# Nanobody variants against archaeal 30S ribosomal protein S15

Target, 30S ribosomal protein S15 from Archaea: MARRKFKRRGGPGRSRPRTQTPRTAMLNLHRLGSFKYDLREILNASPMDKDTIPTVVANIIAKASRVSINDTKEYIRDIHKQGVIDKIAADDSCTLLDRYSKWR

Starting nanobody, numbered sequentially along the chain: QVQLVESGGGLVQPGGSLRLSCAASGRNINEYTLNWVRQPPGKGLEWVSGIFRDGRTTTYADSVEGRFTIIRDNDKKMVYLQMTSLKTEDTAVYYCARTGPSGPGFDYEGQGTQVTVSS

Structure prediction before any mutation:
């Protein structure tokens, strides 16, 4: 408990590099199966039209894996403003995207 | 086959109120989200409001939230739009629409109903 006077071993490994470009978060493809399953659970529990769910799932995965998490959240907000998805399911889907994301 | 027939439009002054009606029919129509969309003069279609199959979950465009109320009666297969605090920018042809099955987009077949808000 009282070893506070030891010199730290690591040099500047506590510092994070500062980036000049916007960070890009993407869907973590190692977790794609779990993400798809959880996303379908959110949408199926919502009052959303059942026949639109496969298309929305496909679009979310495509954007999150090929473009970014942020673009995917914007897509979700857009379809909410078009009356496709309710606010609760939209918010839960955006939270799910953050949980399954990986920085690039 | 889906049929959507709009009524209740008219001429009102700014600040006025109007109630639009939509008679909806078709197999499984109660399982679909139903919407109001509008087309202002010389402009494209603009989504206004939607109500999901539960008849309680509603969505509104920012421009109409707090002024318009969408109501659904699944037993009568009716959708209504209660419009209050009307503004000149609400002038449009209003259509009742189903959310399209392939994703974002709307299926509508009616002639629409004209709402004109003018002094």
């Amino acid at each position: 408990m009282a070893r506070r006077k030891f010199k730290r071993r690591g040099g500047p490994g506590r510092s994070r590099p500062r980036t000049q470009t916007p960070r890009t978060a993407m869907l973590n493809l190692h977790r794609l199966g779990s993400f798809k399953y959880d996303l379908r659970e959110i949408l199926n529990a919502s009052p959303m039209d059942k026949d639109t769910i496969p298309t929305v799932v496909a679009n979310i995965i495509a954007k999150a894996s090929r473009v970014s998490i942020n673009d995917t959240k914007e897509y979700i907000r857009d379809i909410h403003k078009q009356g496709v998805i309710d606010k609760i399911a939209a918010d839960d889907s955006c939270t799910l995207l953050d949980r399954y994301s990986k920085w690039r | 086959q889906v049929q959507l027939v709009e009524s209740g439009g008219g001429l009102v002054q700014p600040g006025g109120s109007l109630r639009l009606s939509c008679a909806a029919s078709g197999r499984n129509i109660n399982e679909y989200t139903l919407n109001w969309v509008r087309q202002p003069p010389g402009k494209g279609l603009e989504w206004v409001s939607g109500i999901f199959r539960d008849g309680r979950t509603t969505t509104y465009a920012d421009s109409v939230e707090g002024r318009f109320t969408i109501i659904r009666d699944n037993d009568k297969k009716m959708v209504y739009l209660q419009m209050t605090s009307l503004k000149t920018e609400d002038t449009a042809v209003y259509y009742c629409a189903r959310t399209g099955p392939s994703g974002p987009g709307f299926d509508y077949e009616g002639q629409g109903t004209q709402v004109t808000v003018s002094s």

All structures and effects described here were computed by a predictive model, not measured, and real binding may differ.

## The binder's loops and the target's P47 and Q82 segments

Round 1 combined T33S in the binder's CDR1 with F52H in CDR2, and predicted binding was far weaker than for the starting design, which served as the first reference. Binder T33 had hydrogen-bonded to target D49 through both backbone and side chain. Binder F52 had rested against target P47, M48, V84, I85 and D86, a largely nonpolar patch formed by two loops. The variant could not be placed reliably. Histidine may have been too polar for that patch, or threonine's methyl group may have mattered, but the paired edits could not be separated.

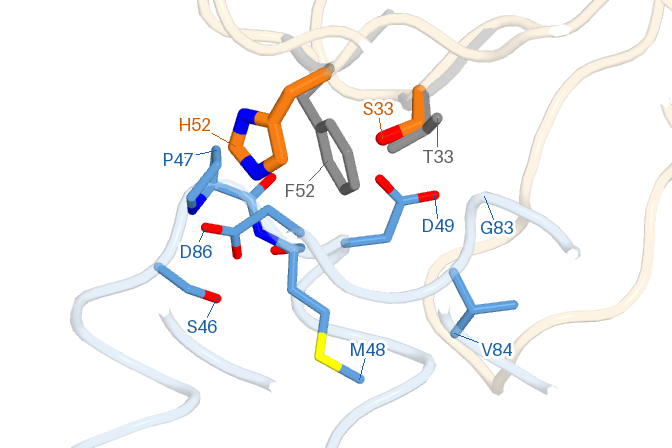
T33S and F52H laid onto the earlier pose, with old side chains gray, new ones orange and target residues, including P47, M48, D49 and V84, blue. Here and below, any dashes link polar atoms that lie close in one sampled model; the text counts only contacts that most of the models share.

Round 2 paired F52M with F106Y in CDR3 and outperformed the reference in silico. Binder M52 kept contact with target P47, I85 and D86 but lost M48 and V84. Binder F106 had leaned on target Q82, at the end of a helix, whereas Y106 hydrogen-bonded to that residue's backbone. Helix ends often leave carbonyls free to accept a bond from a hydroxyl, so this gain plausibly outweighed the lost packing. Both edits entered the reference.

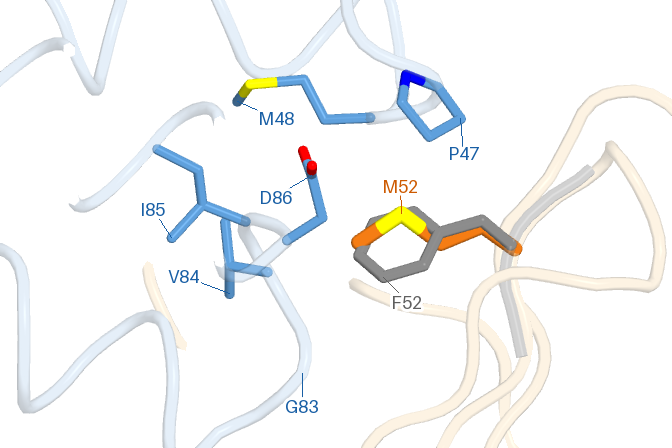
F52M beside target P47, M48, V84, I85 and D86.

In round 3, T33Y with R53I was strongly disfavored by the calculation. Binder R53, in CDR2, had lain against target P47 and hydrogen-bonded to the backbone of S46, P47 and M48. An isoleucine side chain cannot make such bonds, and tyrosine may have been too large for threonine's place beside target D49. No dependable complex emerged to show which mattered more.

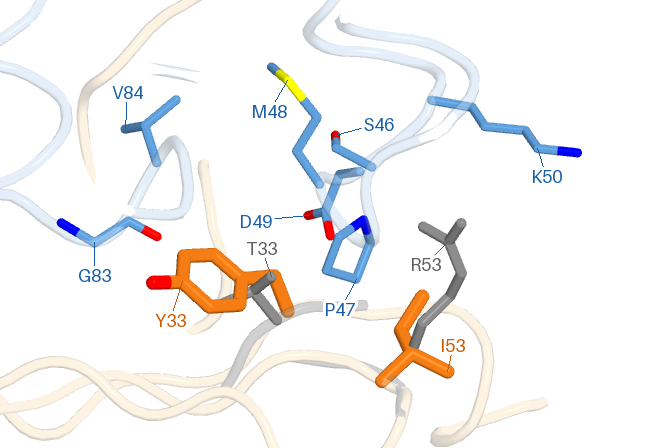
T33Y and R53I laid onto the earlier pose near target S46, P47, M48 and D49.

## CDR3 and neighboring contacts

Round 4 tried S102T, which left predicted binding about the same. Serine and threonine alike only grazed T55 on a target helix, so the added methyl group apparently found little to cover. Elsewhere, binder R53 came near the similarly charged target K50. The edit was not kept.

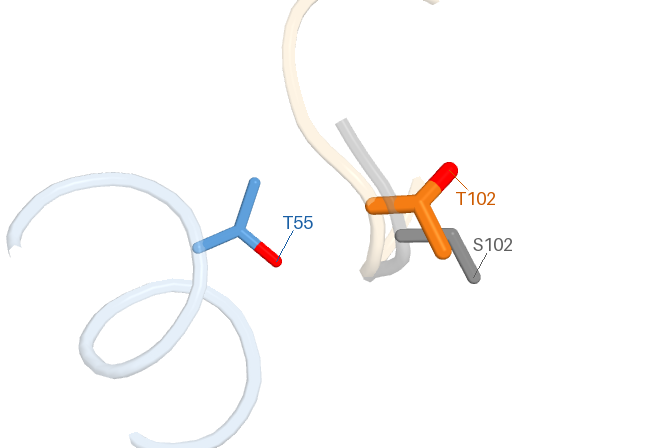
S102T next to target T55.

G100L, in round 5, was computed to be roughly neutral. Leucine, like glycine before it, made only marginal contact with target T52. Around it, binder R98 gained a salt bridge to target D49, and binder P101 a backbone hydrogen bond to target T55. However, binder T33 lost a hydrogen bond to target D49, and binder R53 approached the positive target K50. These shifts may have cancelled out, and the reference stood.

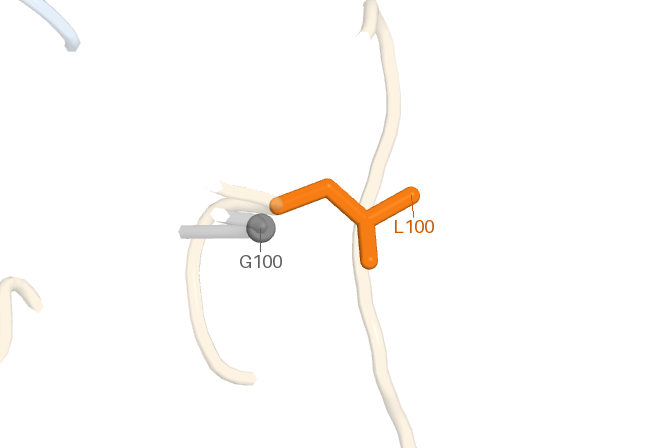
G100L, with no target residue close enough to be drawn.

Round 6 introduced R53S and Y106P, a pair expected to reduce affinity. Binder S53 only brushed target P47, without arginine's bonds to the loop backbone. Binder P106 lost the bond to target Q82 and found no lasting partner. Binder T99, P101 and P104 picked up packing against target V84, T55 and Q82, respectively, but this seemingly could not replace the hydrogen bonds. Neither edit was retained.

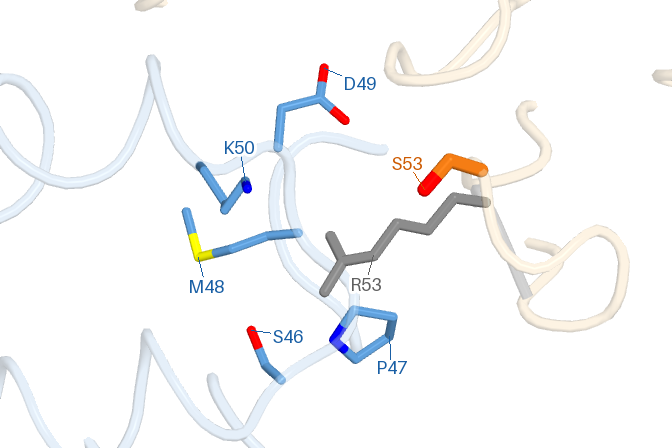
R53S beside target residues S46 to K50.

With G103S in round 7, the calculation showed no clear preference. The glycine had made no consistent contact, while serine reached the fringe of target N59 and Y75, and binder P104 settled against target Q82. These additions were probably too light to matter, and the reference kept its glycine.

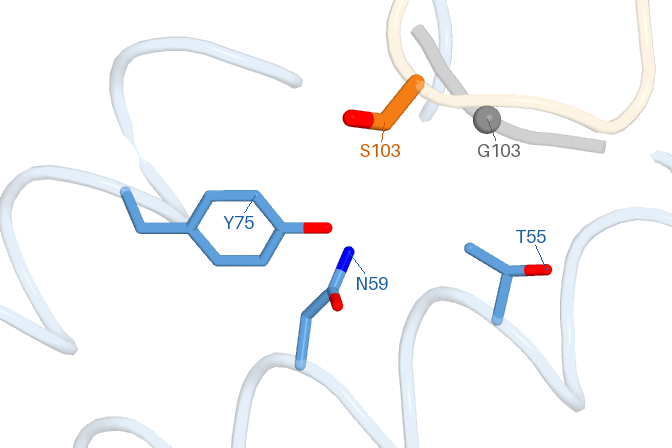
G103S with target T55, N59 and Y75.

## Around target D49 and D51

Round 8 brought together T33H and Y106N, and the variant underperformed badly in silico. The reference had hydrogen bonds from binder T33 to target D49 and from binder Y106 to target Q82, but the variant had no trustworthy pose. Histidine may have crowded the first site, and asparagine was probably too short to reach the second.

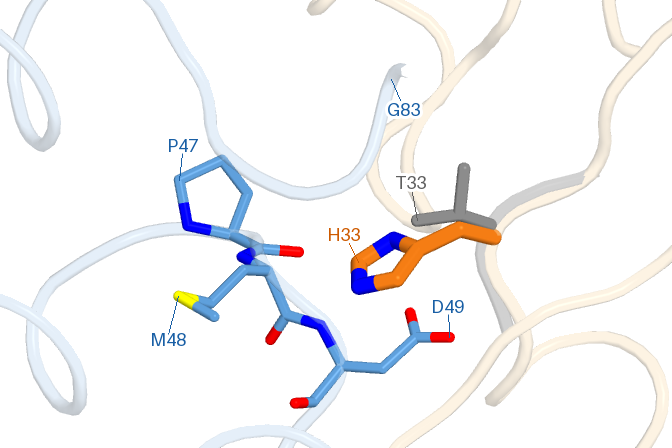
T33H laid onto the earlier pose near target P47, M48, D49 and G83.

Round 9 returned to T33Y, now with P104N, and predicted binding was much weaker. No reliable binding geometry was found. Binder P104 had only skimmed target Q82, so disruption of threonine's bonds to target D49 seemed the likelier cause. Removing a proline could also have loosened CDR3.

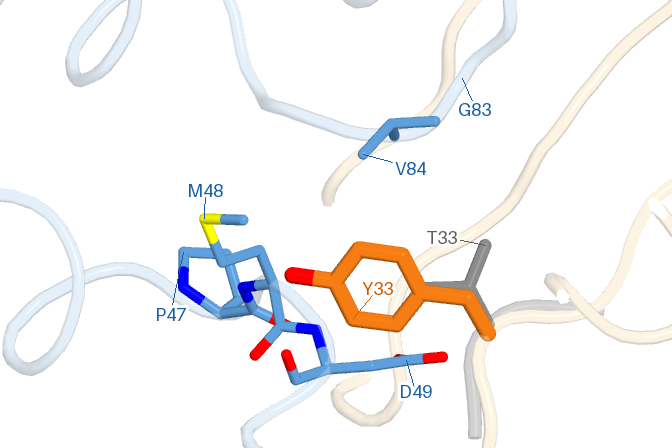
T33Y laid onto the earlier pose near target P47, M48, D49, G83 and V84.

The round 10 edits, Y32L in CDR1 and D54L in CDR2, were computed to be highly unfavorable. Binder Y32 had sat at the edge of target D49 and D51, and binder D54 had rested on target P47. The variant's placement was too uncertain to assign new contacts. Leucine offers an acidic surface no polar partner, and aspartate may have supported the CDR2 turn next to binder R53, but neither idea was tested alone.

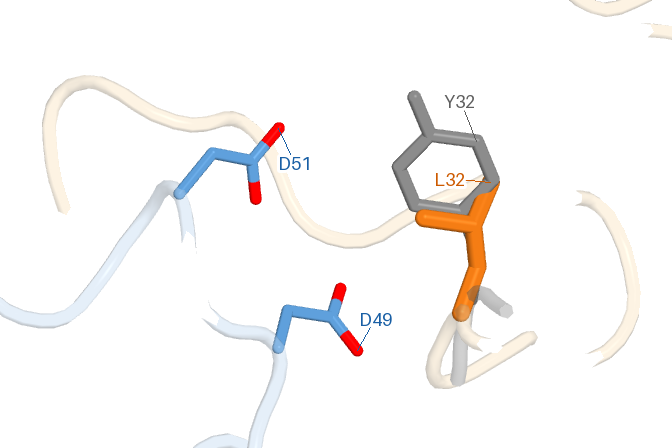
Y32L near target D49 and D51.

Round 11 made the adjacent CDR3 edits G100N and P101E, which were expected to reduce affinity sharply. Binder G100 had scarcely met target T52, while binder P101 had packed against target D51. The variant gave no credible complex. Glutamate beside that aspartate could have been repelled, and replacing a glycine and a proline together could have reshaped the loop.

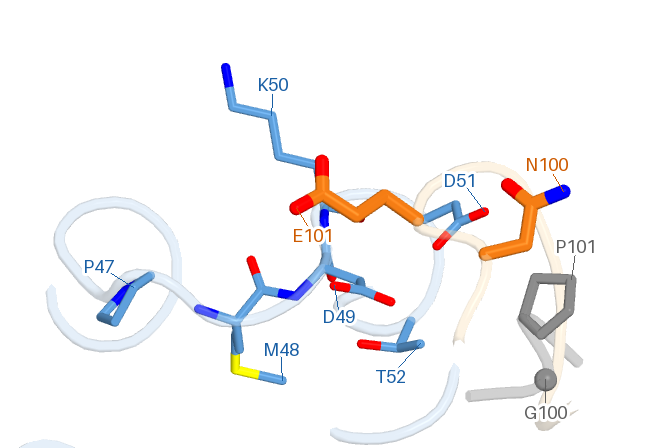
G100N and P101E laid onto the earlier pose beside target residues P47 to T52.

In round 12, Y32F made little difference to predicted binding. Either ring lay just within reach of target D49 and D51, suggesting that the hydroxyl contributed little. Binder R53 again drew near target K50. The edit was set aside.

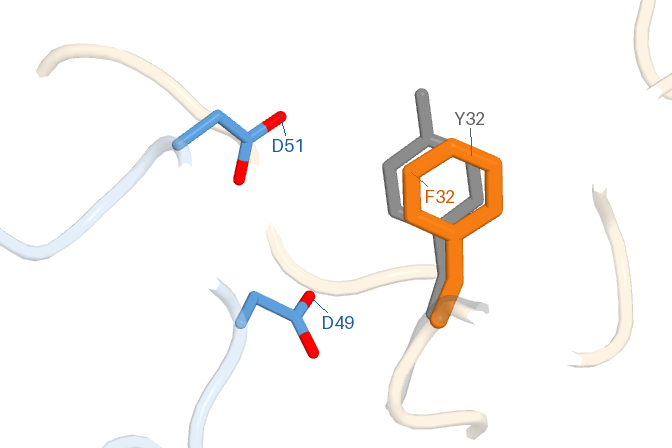
Y32F near target D49 and D51.

For T33N with Y106N in round 13, predicted binding was far weaker. With no dependable pose, the former bonds to target D49 and Q82 had no identifiable replacements. Asparagine can form hydrogen bonds, but it has neither threonine's branching close to the backbone nor tyrosine's reach. Polarity alone was apparently insufficient at one or both sites.

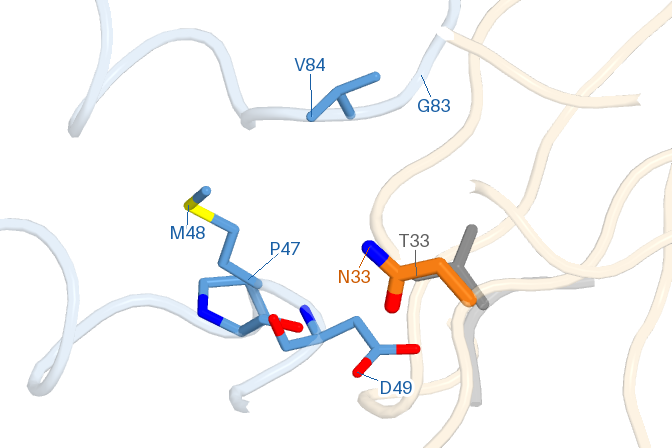
T33N with target P47, M48, D49, G83 and V84.

## The P47 loop and the interface rim

Round 14 tested R53Q alone, and it was heavily disfavored by the calculation. Arginine had lain along target P47 while bonding to the backbone of S46, P47 and M48, whereas the glutamine variant could not be positioned with confidence. This single edit showed how much the prediction depended on binder R53. Its long side chain and multiple hydrogen-bond donors probably suited the loop's carbonyls in a way the shorter, neutral amide could not.

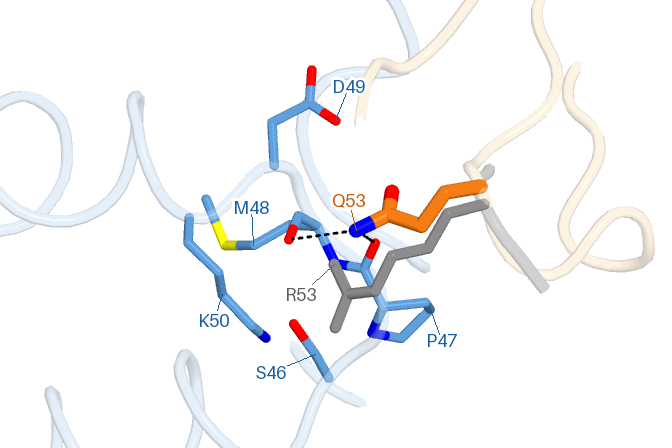
R53Q beside target S46, P47, M48, D49 and K50.

S102R and Y106R, in round 15, underperformed the reference in silico. The light contact of binder S102 with target T55 disappeared, as did the bond from binder Y106 to target Q82, and neither arginine engaged the target consistently. Losing the tyrosine was plausibly the larger cost, since the serine had done so little at the interface. The reference remained the round 2 design.

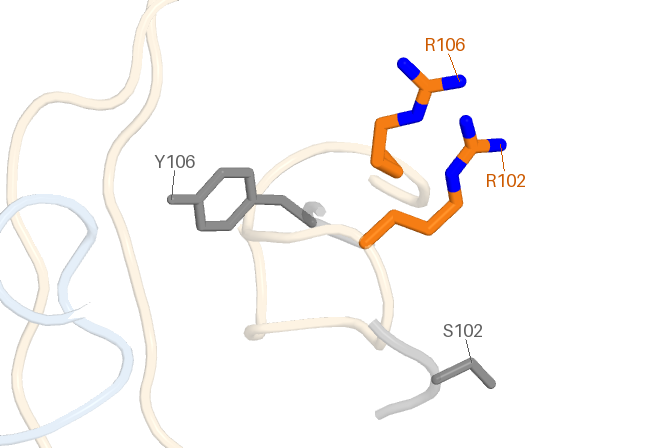
S102R and Y106R, with the old binder laid onto the new pose and no target residue close enough to be drawn.

Round 16 combined Y32K with M52F, and predicted binding was stronger. Where binder Y32 had hardly engaged target D49 and D51, K32 formed a salt bridge with D51. The restored binder F52 regained target M48 and V84 while keeping P47, I85 and D86. Charge pairing and fuller nonpolar coverage were both reasonable explanations, and neither was isolated. Both edits were carried into the reference.

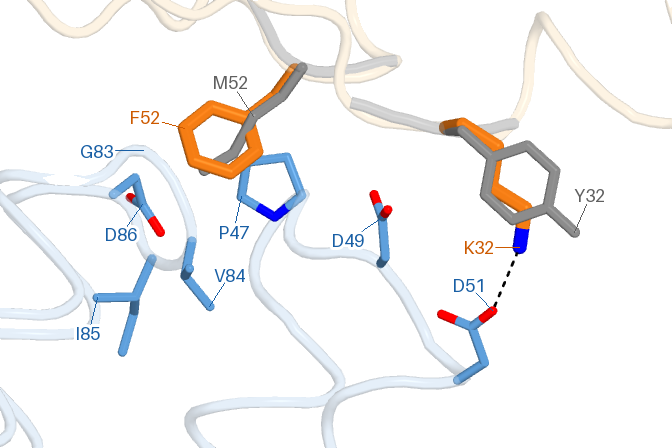
Y32K and M52F with target residues including P47, D49, D51, V84 and D86.

Round 17 made the CDR3 edit P104H, which was computed to be favorable. Proline had lightly touched target Q82, and histidine made a similarly faint contact with target N59. These contacts did not explain the gain. The variant became the reference.

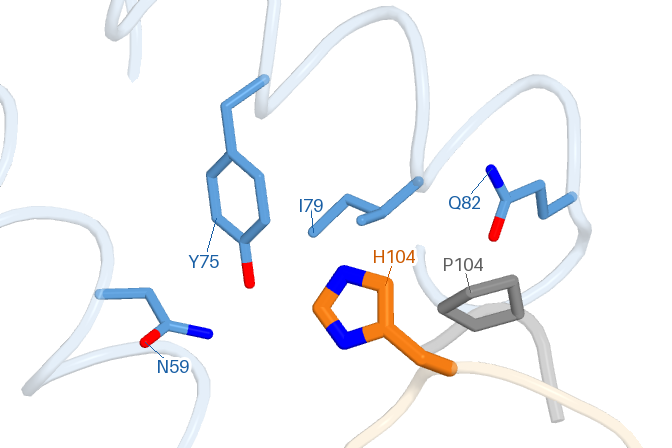
P104H among target N59, Y75, I79 and Q82.

## The whole interface

The best design overall was that of round 17, which differed from the start by Y32K, P104H and F106Y. Its predicted binding was far stronger than the starting design's, and its interface was modelled with moderate confidence.

Final nanobody: QVQLVESGGGLVQPGGSLRLSCAASGRNINEKTLNWVRQPPGKGLEWVSGIFRDGRTTTYADSVEGRFTIIRDNDKKMVYLQMTSLKTEDTAVYYCARTGPSGHGYDYEGQGTQVTVSS

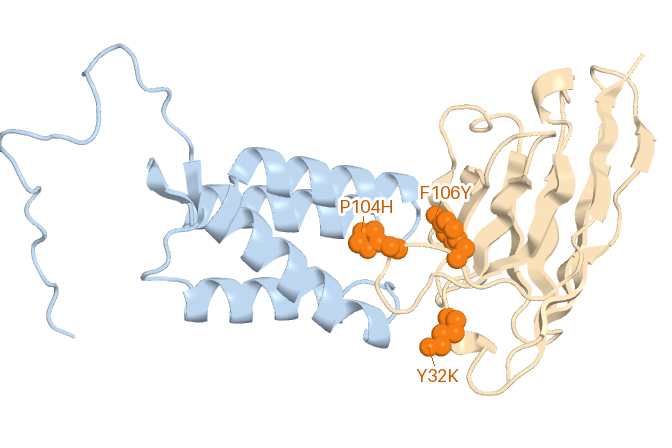
The whole final complex, with the target pale blue, the binder pale orange and side chains that differ from the start as orange spheres.

The predictions favored a binder that held the target's S46–D49 loop together with its K81–D86 segment. At binder position 53 they favored arginine, bonded to the loop backbone despite the nearby positive charge of target K50. At position 33 they favored a compact threonine bonded to target D49. Every variant that replaced it fared far worse, although each also carried a second edit.

Binder position 52 suited a large nonpolar side chain, with phenylalanine covering more of the patch than methionine. Two unedited binder residues completed this core: framework W47 lay against target K81, Q82 and G83 and bonded to the Q82 backbone, and T57 lay against target P47 and D86. Around the core, the favored designs had tyrosine at binder position 106 to reach the backbone of target Q82, and lysine at 32 to pair with target D51, each introduced alongside another edit. Histidine at 104 was favored on its own, for no evident structural reason.

The predictions argued against shortening binder R53, replacing T33, or giving up the reach of Y106. Paired edits also counselled caution about a polar residue at binder position 52, leucines at 32 and 54, and an acidic residue at 101 near target D51. The single edits tried at binder positions 100, 102 and 103, which met the target only lightly, were expected to change affinity little.